A binder for RnfH, a protein from Burkholderiales, had to meet a chemically mixed surface: strands bearing small nonpolar and aromatic side chains, interspersed with arginines and bordered by lysine- and arginine-rich loops and helices. The problem was to cover the nonpolar patches without stripping water from charges and backbone groups that would then lack a partner.

Target sequence: MAQADMVRISVCYARPDSVFLKEFDVLQGTTIAAAIVSSGVQQVCPEIDPSTMRVGIYGKLKTPDTVVRTGDRVEIYRALTADPKLARRRRVQKTRESGTREGQKWLRGGA

Starting minibinder, 80 residues: QSEKNEIKFYELYQVYAQNFGDLVGKDEKRDEFFSLAREKIKGKSEQEAYIKKSDVIEILKKIGLEEYIDEFLDYFDQYQ

Modelled complex:
């Protein structure tokens, strides 16, 4: 049975400064993984690692073998390289280390 | 240093999916969140629009997810 209808989808990948977005047709039964390959996004955004990438549809995580439907927007999510709370604590510590200017302000205003 | 009070609207999908989805656990809350978030950009393209941090906080309070506000703000700092 080789009868196939097309479904219309998009693939989206957000960088901090840009967004890849492509809308195109795929065969009915196409998985998220196959749709991402067909989009060409990895050639434009080589940092995408298909073995570790997380994917979703409209903000909900999905497995790469999920079958897409017309209207789906396949989203490729950036991996976090560190614990968000730990990264925030490091940035707060760095700001406090430069707080010498605040101490200097106190001394100048202590007149 | 400029402070970022907004992020790209599309980043909300990534923030929600990777950080909130398991914690919230309800598809209906996701739908409510994004419905209200879309109202804040008033029909601008999601790919080009920005959303304010304060608007996201307001939405989380409105739909009963205020216990997740600190988690959301921690994620924002990673996009600085």
């Amino acid at each position: 049975m080789a009868q196939a209808d097309m479904v219309r989808i998009s693939v989206c990948y957000a960088r901090p400064d840009s967004v890849f977005l492509k809308e195109f047709d795929v065969l009915q039964g196409t998985t998220i993984a196959a749709a991402i390959v067909s989009s060409g996004v990895q050639q434009v955004c080589p940092e995408i690692d298909p073995s570790t990438m997380r994917v979703g549809i409209y903000g909900k995580l999905k497995t790469p073998d999920t079958v897409v439907r017309t209207g789906d927007r396949v989203e490729i999510y950036r991996a976090l390289t560190a614990d968000p709370k730990l990264a925030r604590r490091r940035r707060v510590q760095k700001t406090r280390e430069s707080g010498t200017r605040e101490g200097q302000k106190w001394l100048r205003g202590g007149a | 240093q400029s402070e970022k009070n907004e992020i790209k609207f599309y980043e909300l999908y990534q923030v929600y999916a990777q950080n909130f989805g398991d914690l919230v656990g309800k598809d209906e809350k996701r739908d409510e969140f994004f419905s209200l978030a879309r109202e804040k950009i008033k029909g601008k393209s999601e790919q080009e629009a920005y959303i304010k941090k304060s608007d996201v906080i307001e939405i989380l309070k409105k739909i009963g997810l205020e216990e997740y506000i600190d988690e959301f703000l921690d994620y924002f700092d990673q996009y600085q």

All structures here were computed, and every effect on binding is a prediction, not a measurement.

At the start, the binder's first helix lay across target G59, R73, Y77 and R78, while binder E11, D27 and E46 formed salt bridges with target R78, K60 and R73, respectively. Each variant was made from the best design so far, called the template.

## Variant 1: Y10H+R30K+D77E

Binder Y10 rested against target C12, A14 and R73. Binder R30 hydrogen-bonded to the backbone of target Y58 and touched G59 and K60, while D77 grazed target R91. The variant ranked worse, and no reliable pose emerged. Lost packing or hydrogen bonding may have contributed.

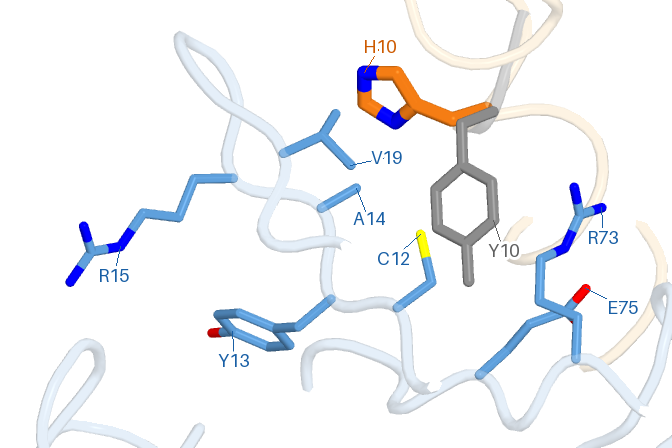
Y10H laid onto the earlier pose near target C12, A14 and R73, with the old side chain gray, the new one orange and target residues blue. In every panel, a dashed line is a polar contact in that particular model; the text goes by what most predictions agree on, which may be fewer bonds.

## Variant 2: Y10W+E11W+Q14E+Y75F

Beside Y10 and its patch, binder E11 paired with target R78, Q14 lay against target Y77 and R78, and Y75 touched target L80. This combination was predicted to bind worse. E14 and F75 kept the old contacts, W10 exchanged target A14 for L21, and W11 met target R15 and P16 but lost the salt bridge. Two bulky indoles may have fitted poorly.

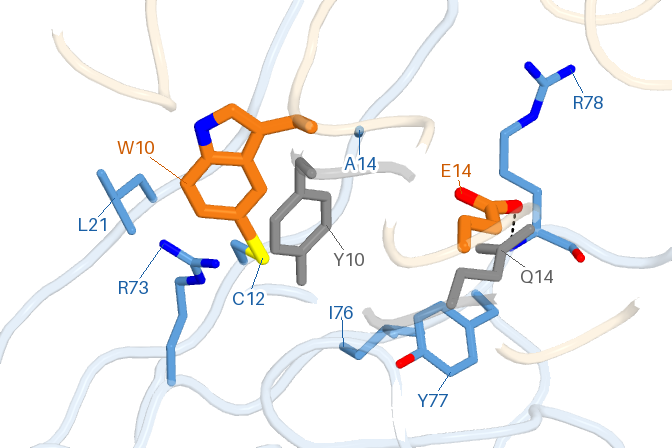
Y10W and Q14E with target C12, L21, R73, Y77 and R78.

## Variant 3: Y10L+K26L+Y79H

Binder Y10 covered target C12, A14 and R73, Y79 touched target R78, and K26 had no steady partner. The modelled interface improved, and this variant became the template. In a shifted pose, L10 sat against target C12 and V19, and binder D22 gained a salt bridge with target R54. Neither L26 nor H79 made lasting contact. Leucine plausibly suited the small nonpolar patch, although its effect was not isolated.

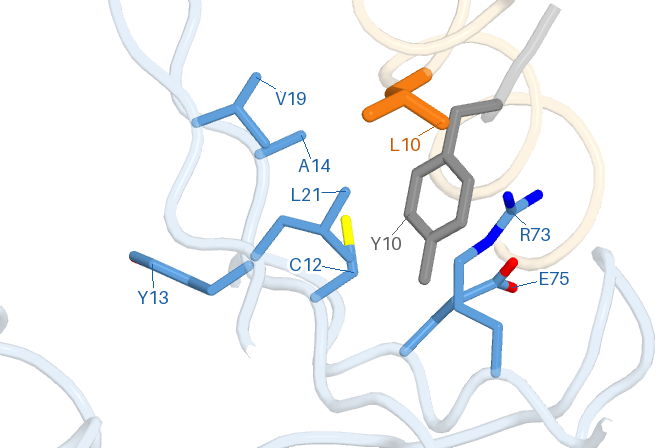
Y10L among target C12, A14, V19 and R73.

## Variant 4: A17L+L23A+E71L

Binder A17 nestled against target G59, L61 and Y77, whereas L23 and E71 had no consistent contact. The substitutions were predicted to be severely damaging, and the binder could not be placed with confidence. One possibility is that leucine overfilled a space sized for a methyl group.

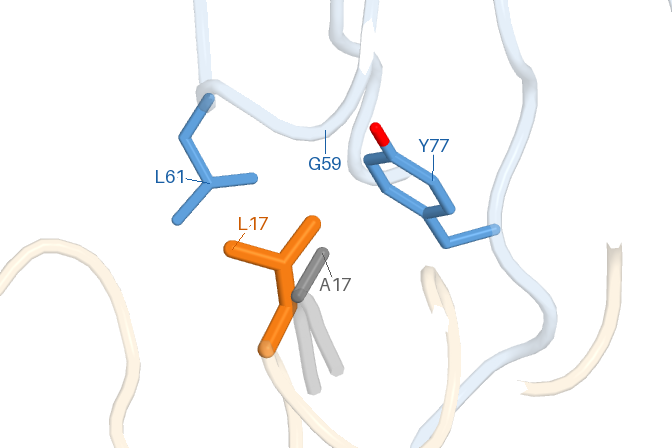
A17L beside target G59, L61 and Y77.

## Variant 5: Y13F

Binder Y13 lay on target Y58, G59, R73 and E75 and hydrogen-bonded to R73. Removing its hydroxyl was predicted to be tolerated, with essentially no change in rank, and the template was kept. Although the pose shifted, F13 retained the same packing partners, suggesting that the ring mattered more than the hydrogen bond.

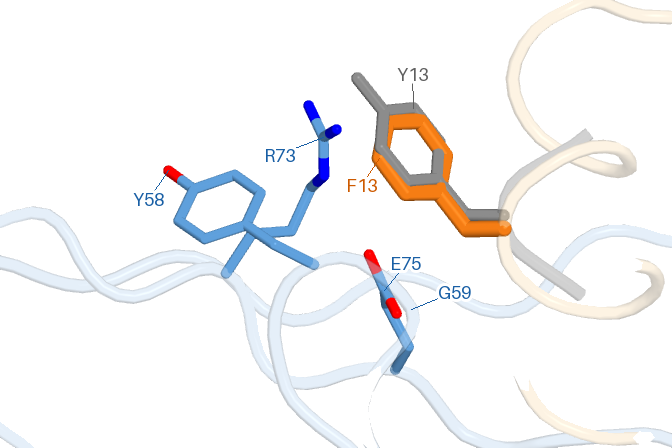
Y13F with target Y58, G59, R73 and E75.

## Variant 6: E11L+Q14N+Y16F+D22L

Binder E11 and D22 formed salt bridges with target R78 and R54, Q14 bonded to the backbone of target R78, and Y16 brushed target G59. The variant ranked far worse and had no dependable pose. Replacing two carboxylates that faced arginines with leucines may have been costly.

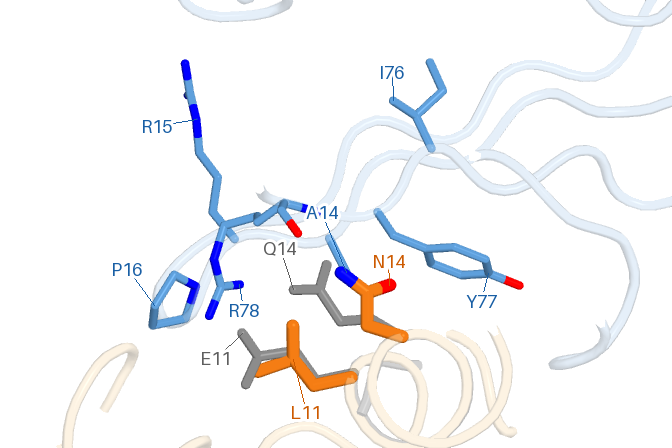
Q14N and E11L laid onto the earlier pose, near target P16, Y77 and R78.

## Variant 7: Q18E

Binder Q18 touched target Y77 and L80 and bonded to the backbone of R78. With glutamate there, the design ranked about the same, so the template stood. The pose shifted and E18 paired with target R54, but binder D22 lost that same partner. One salt bridge had apparently just replaced another.

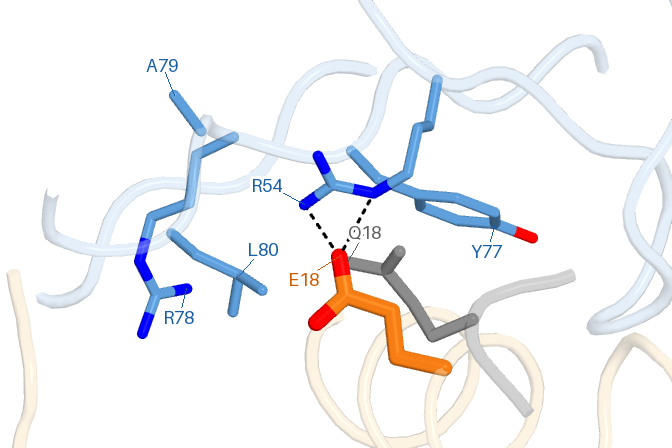
Q18E with target R54, Y77, R78 and L80.

## Variant 8: E11A+Y13F+N19V+H79Y

Binder E11 touched target P16 and paired with R78, Y13 bonded to target R73, and N19 and H79 lacked steady partners. This variant was predicted to bind far better and became the template.

The pose shifted, and the restored Y79 settled against target A14, R15, R78 and L80, hydrogen-bonding to the backbone of A14. Binder A11 only grazed target A14, F13 remained on target Y58, G59 and E75, and V19 made no steady contact. Alanine may have cleared room for the tyrosine, but neither substitution was tested alone.

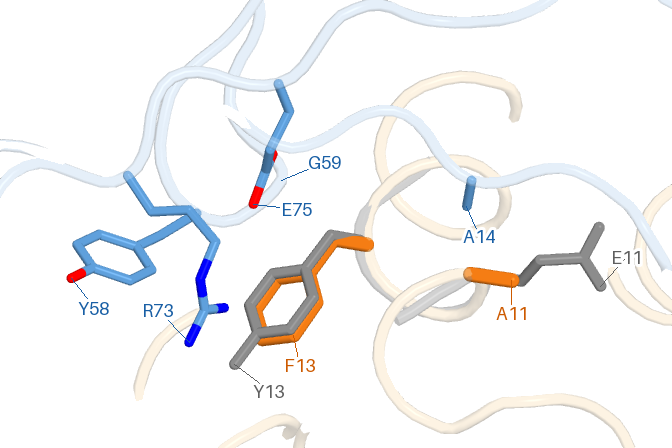
Y13F and E11A near target A14, Y58, G59 and E75, with the old binder laid onto the new pose.

## Variant 9: D27W

Binder D27, in the second helix, formed a salt bridge with target K60. Tryptophan was predicted to destabilize the complex greatly. W27 found no stable partner, and a new bond from binder R30 to the backbone of target Y58 did not compensate. As this was the only substitution, the lost charge pair was the likely cause.

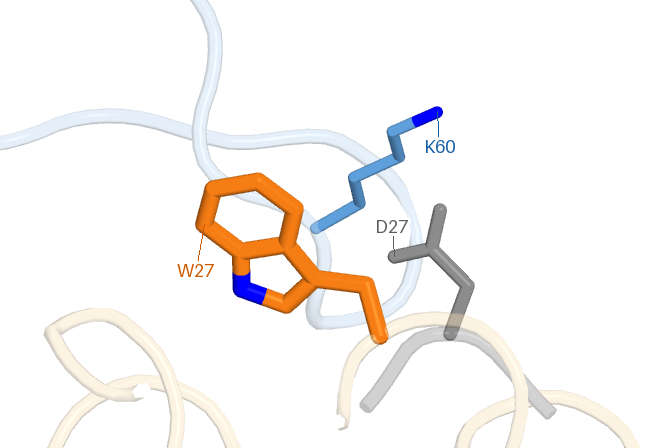
D27W and target K60.

## Variant 10: Q14W+Q18F+D27Y+E67D

Binder Q14 contacted target Y77 and R78, Q18 touched target L80, D27 paired with target K60, and E67 had no regular partner. The modelled interface deteriorated sharply. W14 and F18 both spread over target Y77 and L80, but Y27 scarcely reached target K60. The added aromatic packing probably could not offset the missing salt bridge.

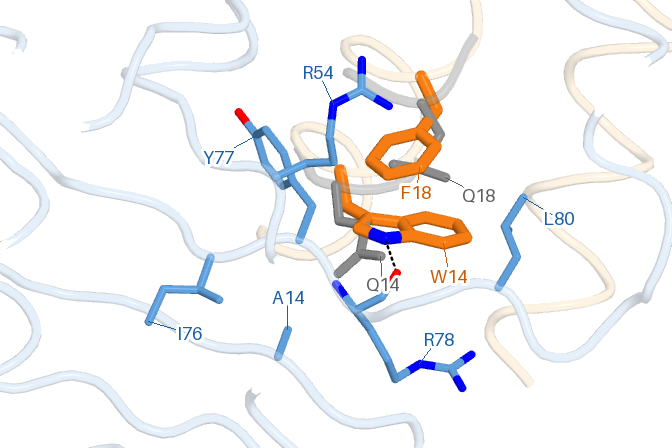
Q14W and Q18F with target R54, Y77, R78 and L80.

## Variant 11: L10M+F13I+R38E+Y79R

Binder L10 touched target C12, V19 and R73, and F13 covered target Y58, G59 and E75. Binder R38 sat near the like-charged target R73, while Y79 lay among target A14, R15, R78 and L80. The variant ranked far worse, with no trustworthy pose. An arginine between target R15 and R78 could have been repelled, outweighing any relief from R38E.

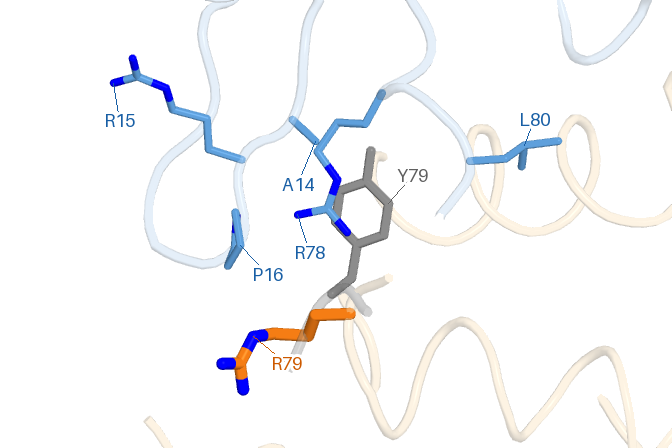
Y79R among target A14, R15, R78 and L80.

## Variant 12: A11L+F34Q+E67K+Y68L

Binder A11 and F34 lightly touched target A14 and Y58, respectively; E67 and Y68 had no persistent contacts. The result was predicted to bind much worse. L11 pressed on target A14 and R15, and Q34 bonded to the backbone of target Y58. However, the pose moved, binder Y79 lost its packing against target A14, and binder D22 lost its salt bridge. Leucine may have competed with the tyrosine for space.

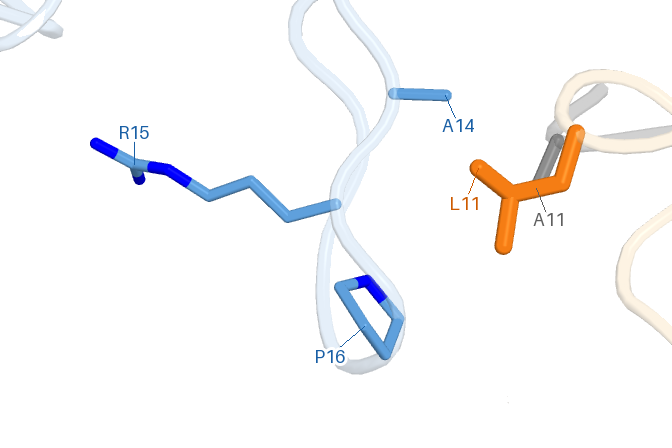
A11L beside target A14, R15 and P16.

## Variant 13: R30P

Binder R30 leaned on target G59 and K60, despite sharing the lysine's charge. The proline variant ranked worse. In the shifted pose, P30 touched only target K60. Reduced packing, or proline's tendency to distort helices, presumably cost more than removing the repulsion gained.

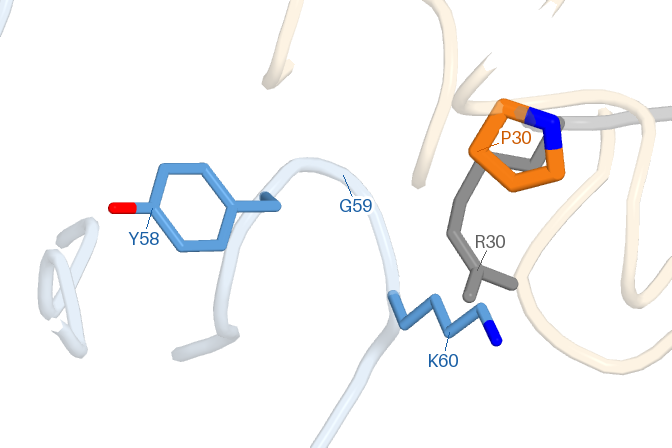
R30P with target Y58, G59 and K60.

## Variant 14: K8I

K8, on the binder's first strand, rested against target V19. Isoleucine was predicted to be highly damaging, and no reliable pose remained. The contacts did not explain this, since isoleucine would ordinarily suit a neighbouring valine.

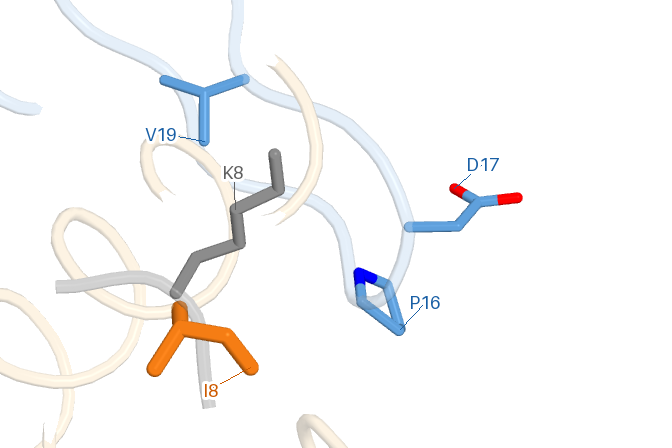
K8I laid onto the earlier pose, near target P16, D17 and V19.

## Variant 15: K8L+A17N+D22T+Y68D

Binder K8 touched target V19, A17 met target G59 and Y77, D22 paired with target R54, and Y68 had no steady partner. Together the substitutions were predicted to destabilize the complex strongly. L8 contacted target S18 and V19, and N17 bonded to the backbone of target G59, but T22 merely brushed target L61. The lost salt bridge, the missing lysine or crowding at position 17 could each have contributed.

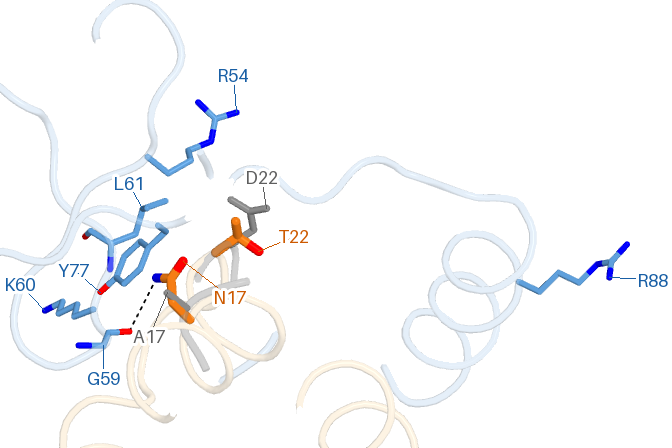
A17N and D22T with target R54, G59, L61 and Y77.

## Variant 16: Q14N

Binder Q14 lay against target Y77 and R78 and bonded to the latter's backbone. Shortening it by one methylene was predicted to be advantageous, giving a new template. N14 kept the backbone bond and the contact with target Y77, while binder Q18 regained its own bond to the backbone of target R78. The shorter amide apparently let both residues engage. In variant 6, the accompanying substitutions or the different template had probably masked this benefit.

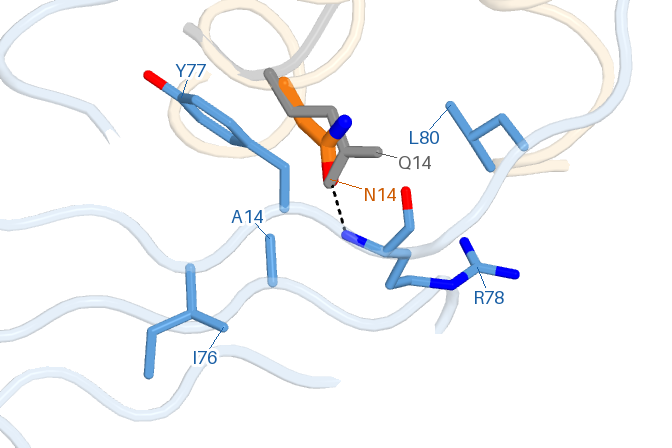
Q14N with target Y77, R78 and L80.

## Variant 17: K8S+L10Y+F13Q+Q47K

Binder K8, L10 and Q47 together covered target C12, V19 and L21, while F13 lay across target Y58, G59, R73 and E75. The variant ranked far worse. Y10 widened its contacts and K47 stayed on target L21, but S8 hardly reached target V19. Q13 bonded to target R73 while leaving Y58 and G59. The pose shifted, breaking salt bridges to target R54 and R90. Losing the ring at position 13 or the lysine at position 8 may have been responsible.

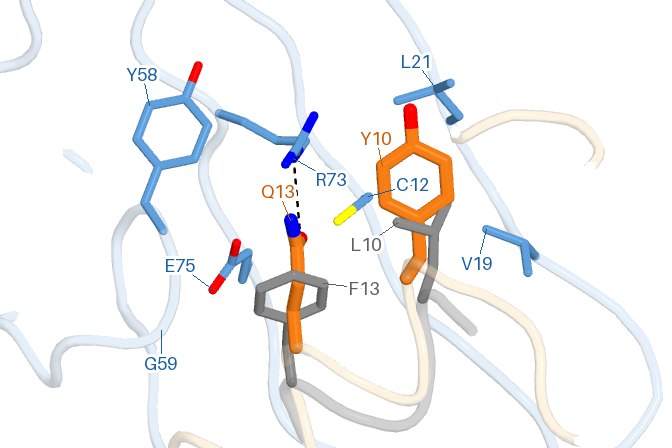
L10Y and F13Q with target C12, V19, Y58, G59 and R73.

## The resulting design

Variant 16 was the best overall and ranked far better than the start, with a confidently modelled interface. Its net substitutions were Y10L+E11A+Y13F+Q14N+N19V+K26L.

Final sequence: QSEKNEIKFLALFNVYAQVFGDLVGLDEKRDEFFSLAREKIKGKSEQEAYIKKSDVIEILKKIGLEEYIDEFLDYFDQYQ

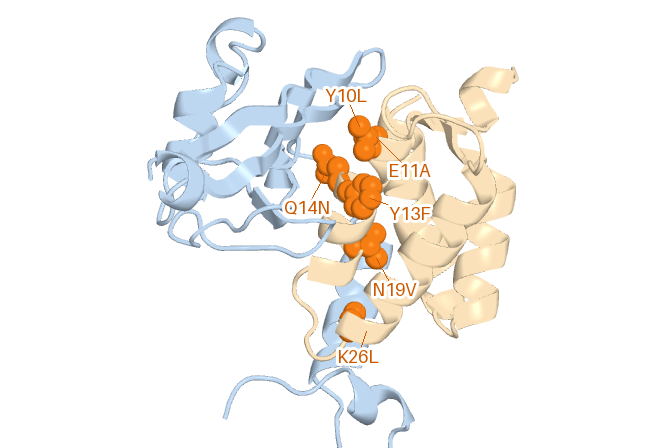
The final complex, with the target pale blue, the binder pale orange and side chains that differ from the start as orange spheres.

The predictions favored a closely fitted first helix in the binder: leucine at position 10 against target C12 and V19, an aromatic ring at 13 over target Y58 and G59, alanines at 11 and 17, and the amides N14 and Q18 bonded to the backbone of target R78. Binder Y79 added packing and a bond to the backbone of target A14. The preferences at 10, 11, 17 and 79 rested only on combined substitutions.

Around this core, the models favored carboxylates facing target K60 and R54, most clearly binder D27, along with keeping binder K8. Binder L23, L26, L65 and Y68 also gathered around target W106, and binder E71 paired with target R90, although no variant isolated those contacts. The predictions argued against giving up the charge pairs with target K60 and R54, enlarging the two alanines, removing the rings at 13 and 79, or placing proline at 30.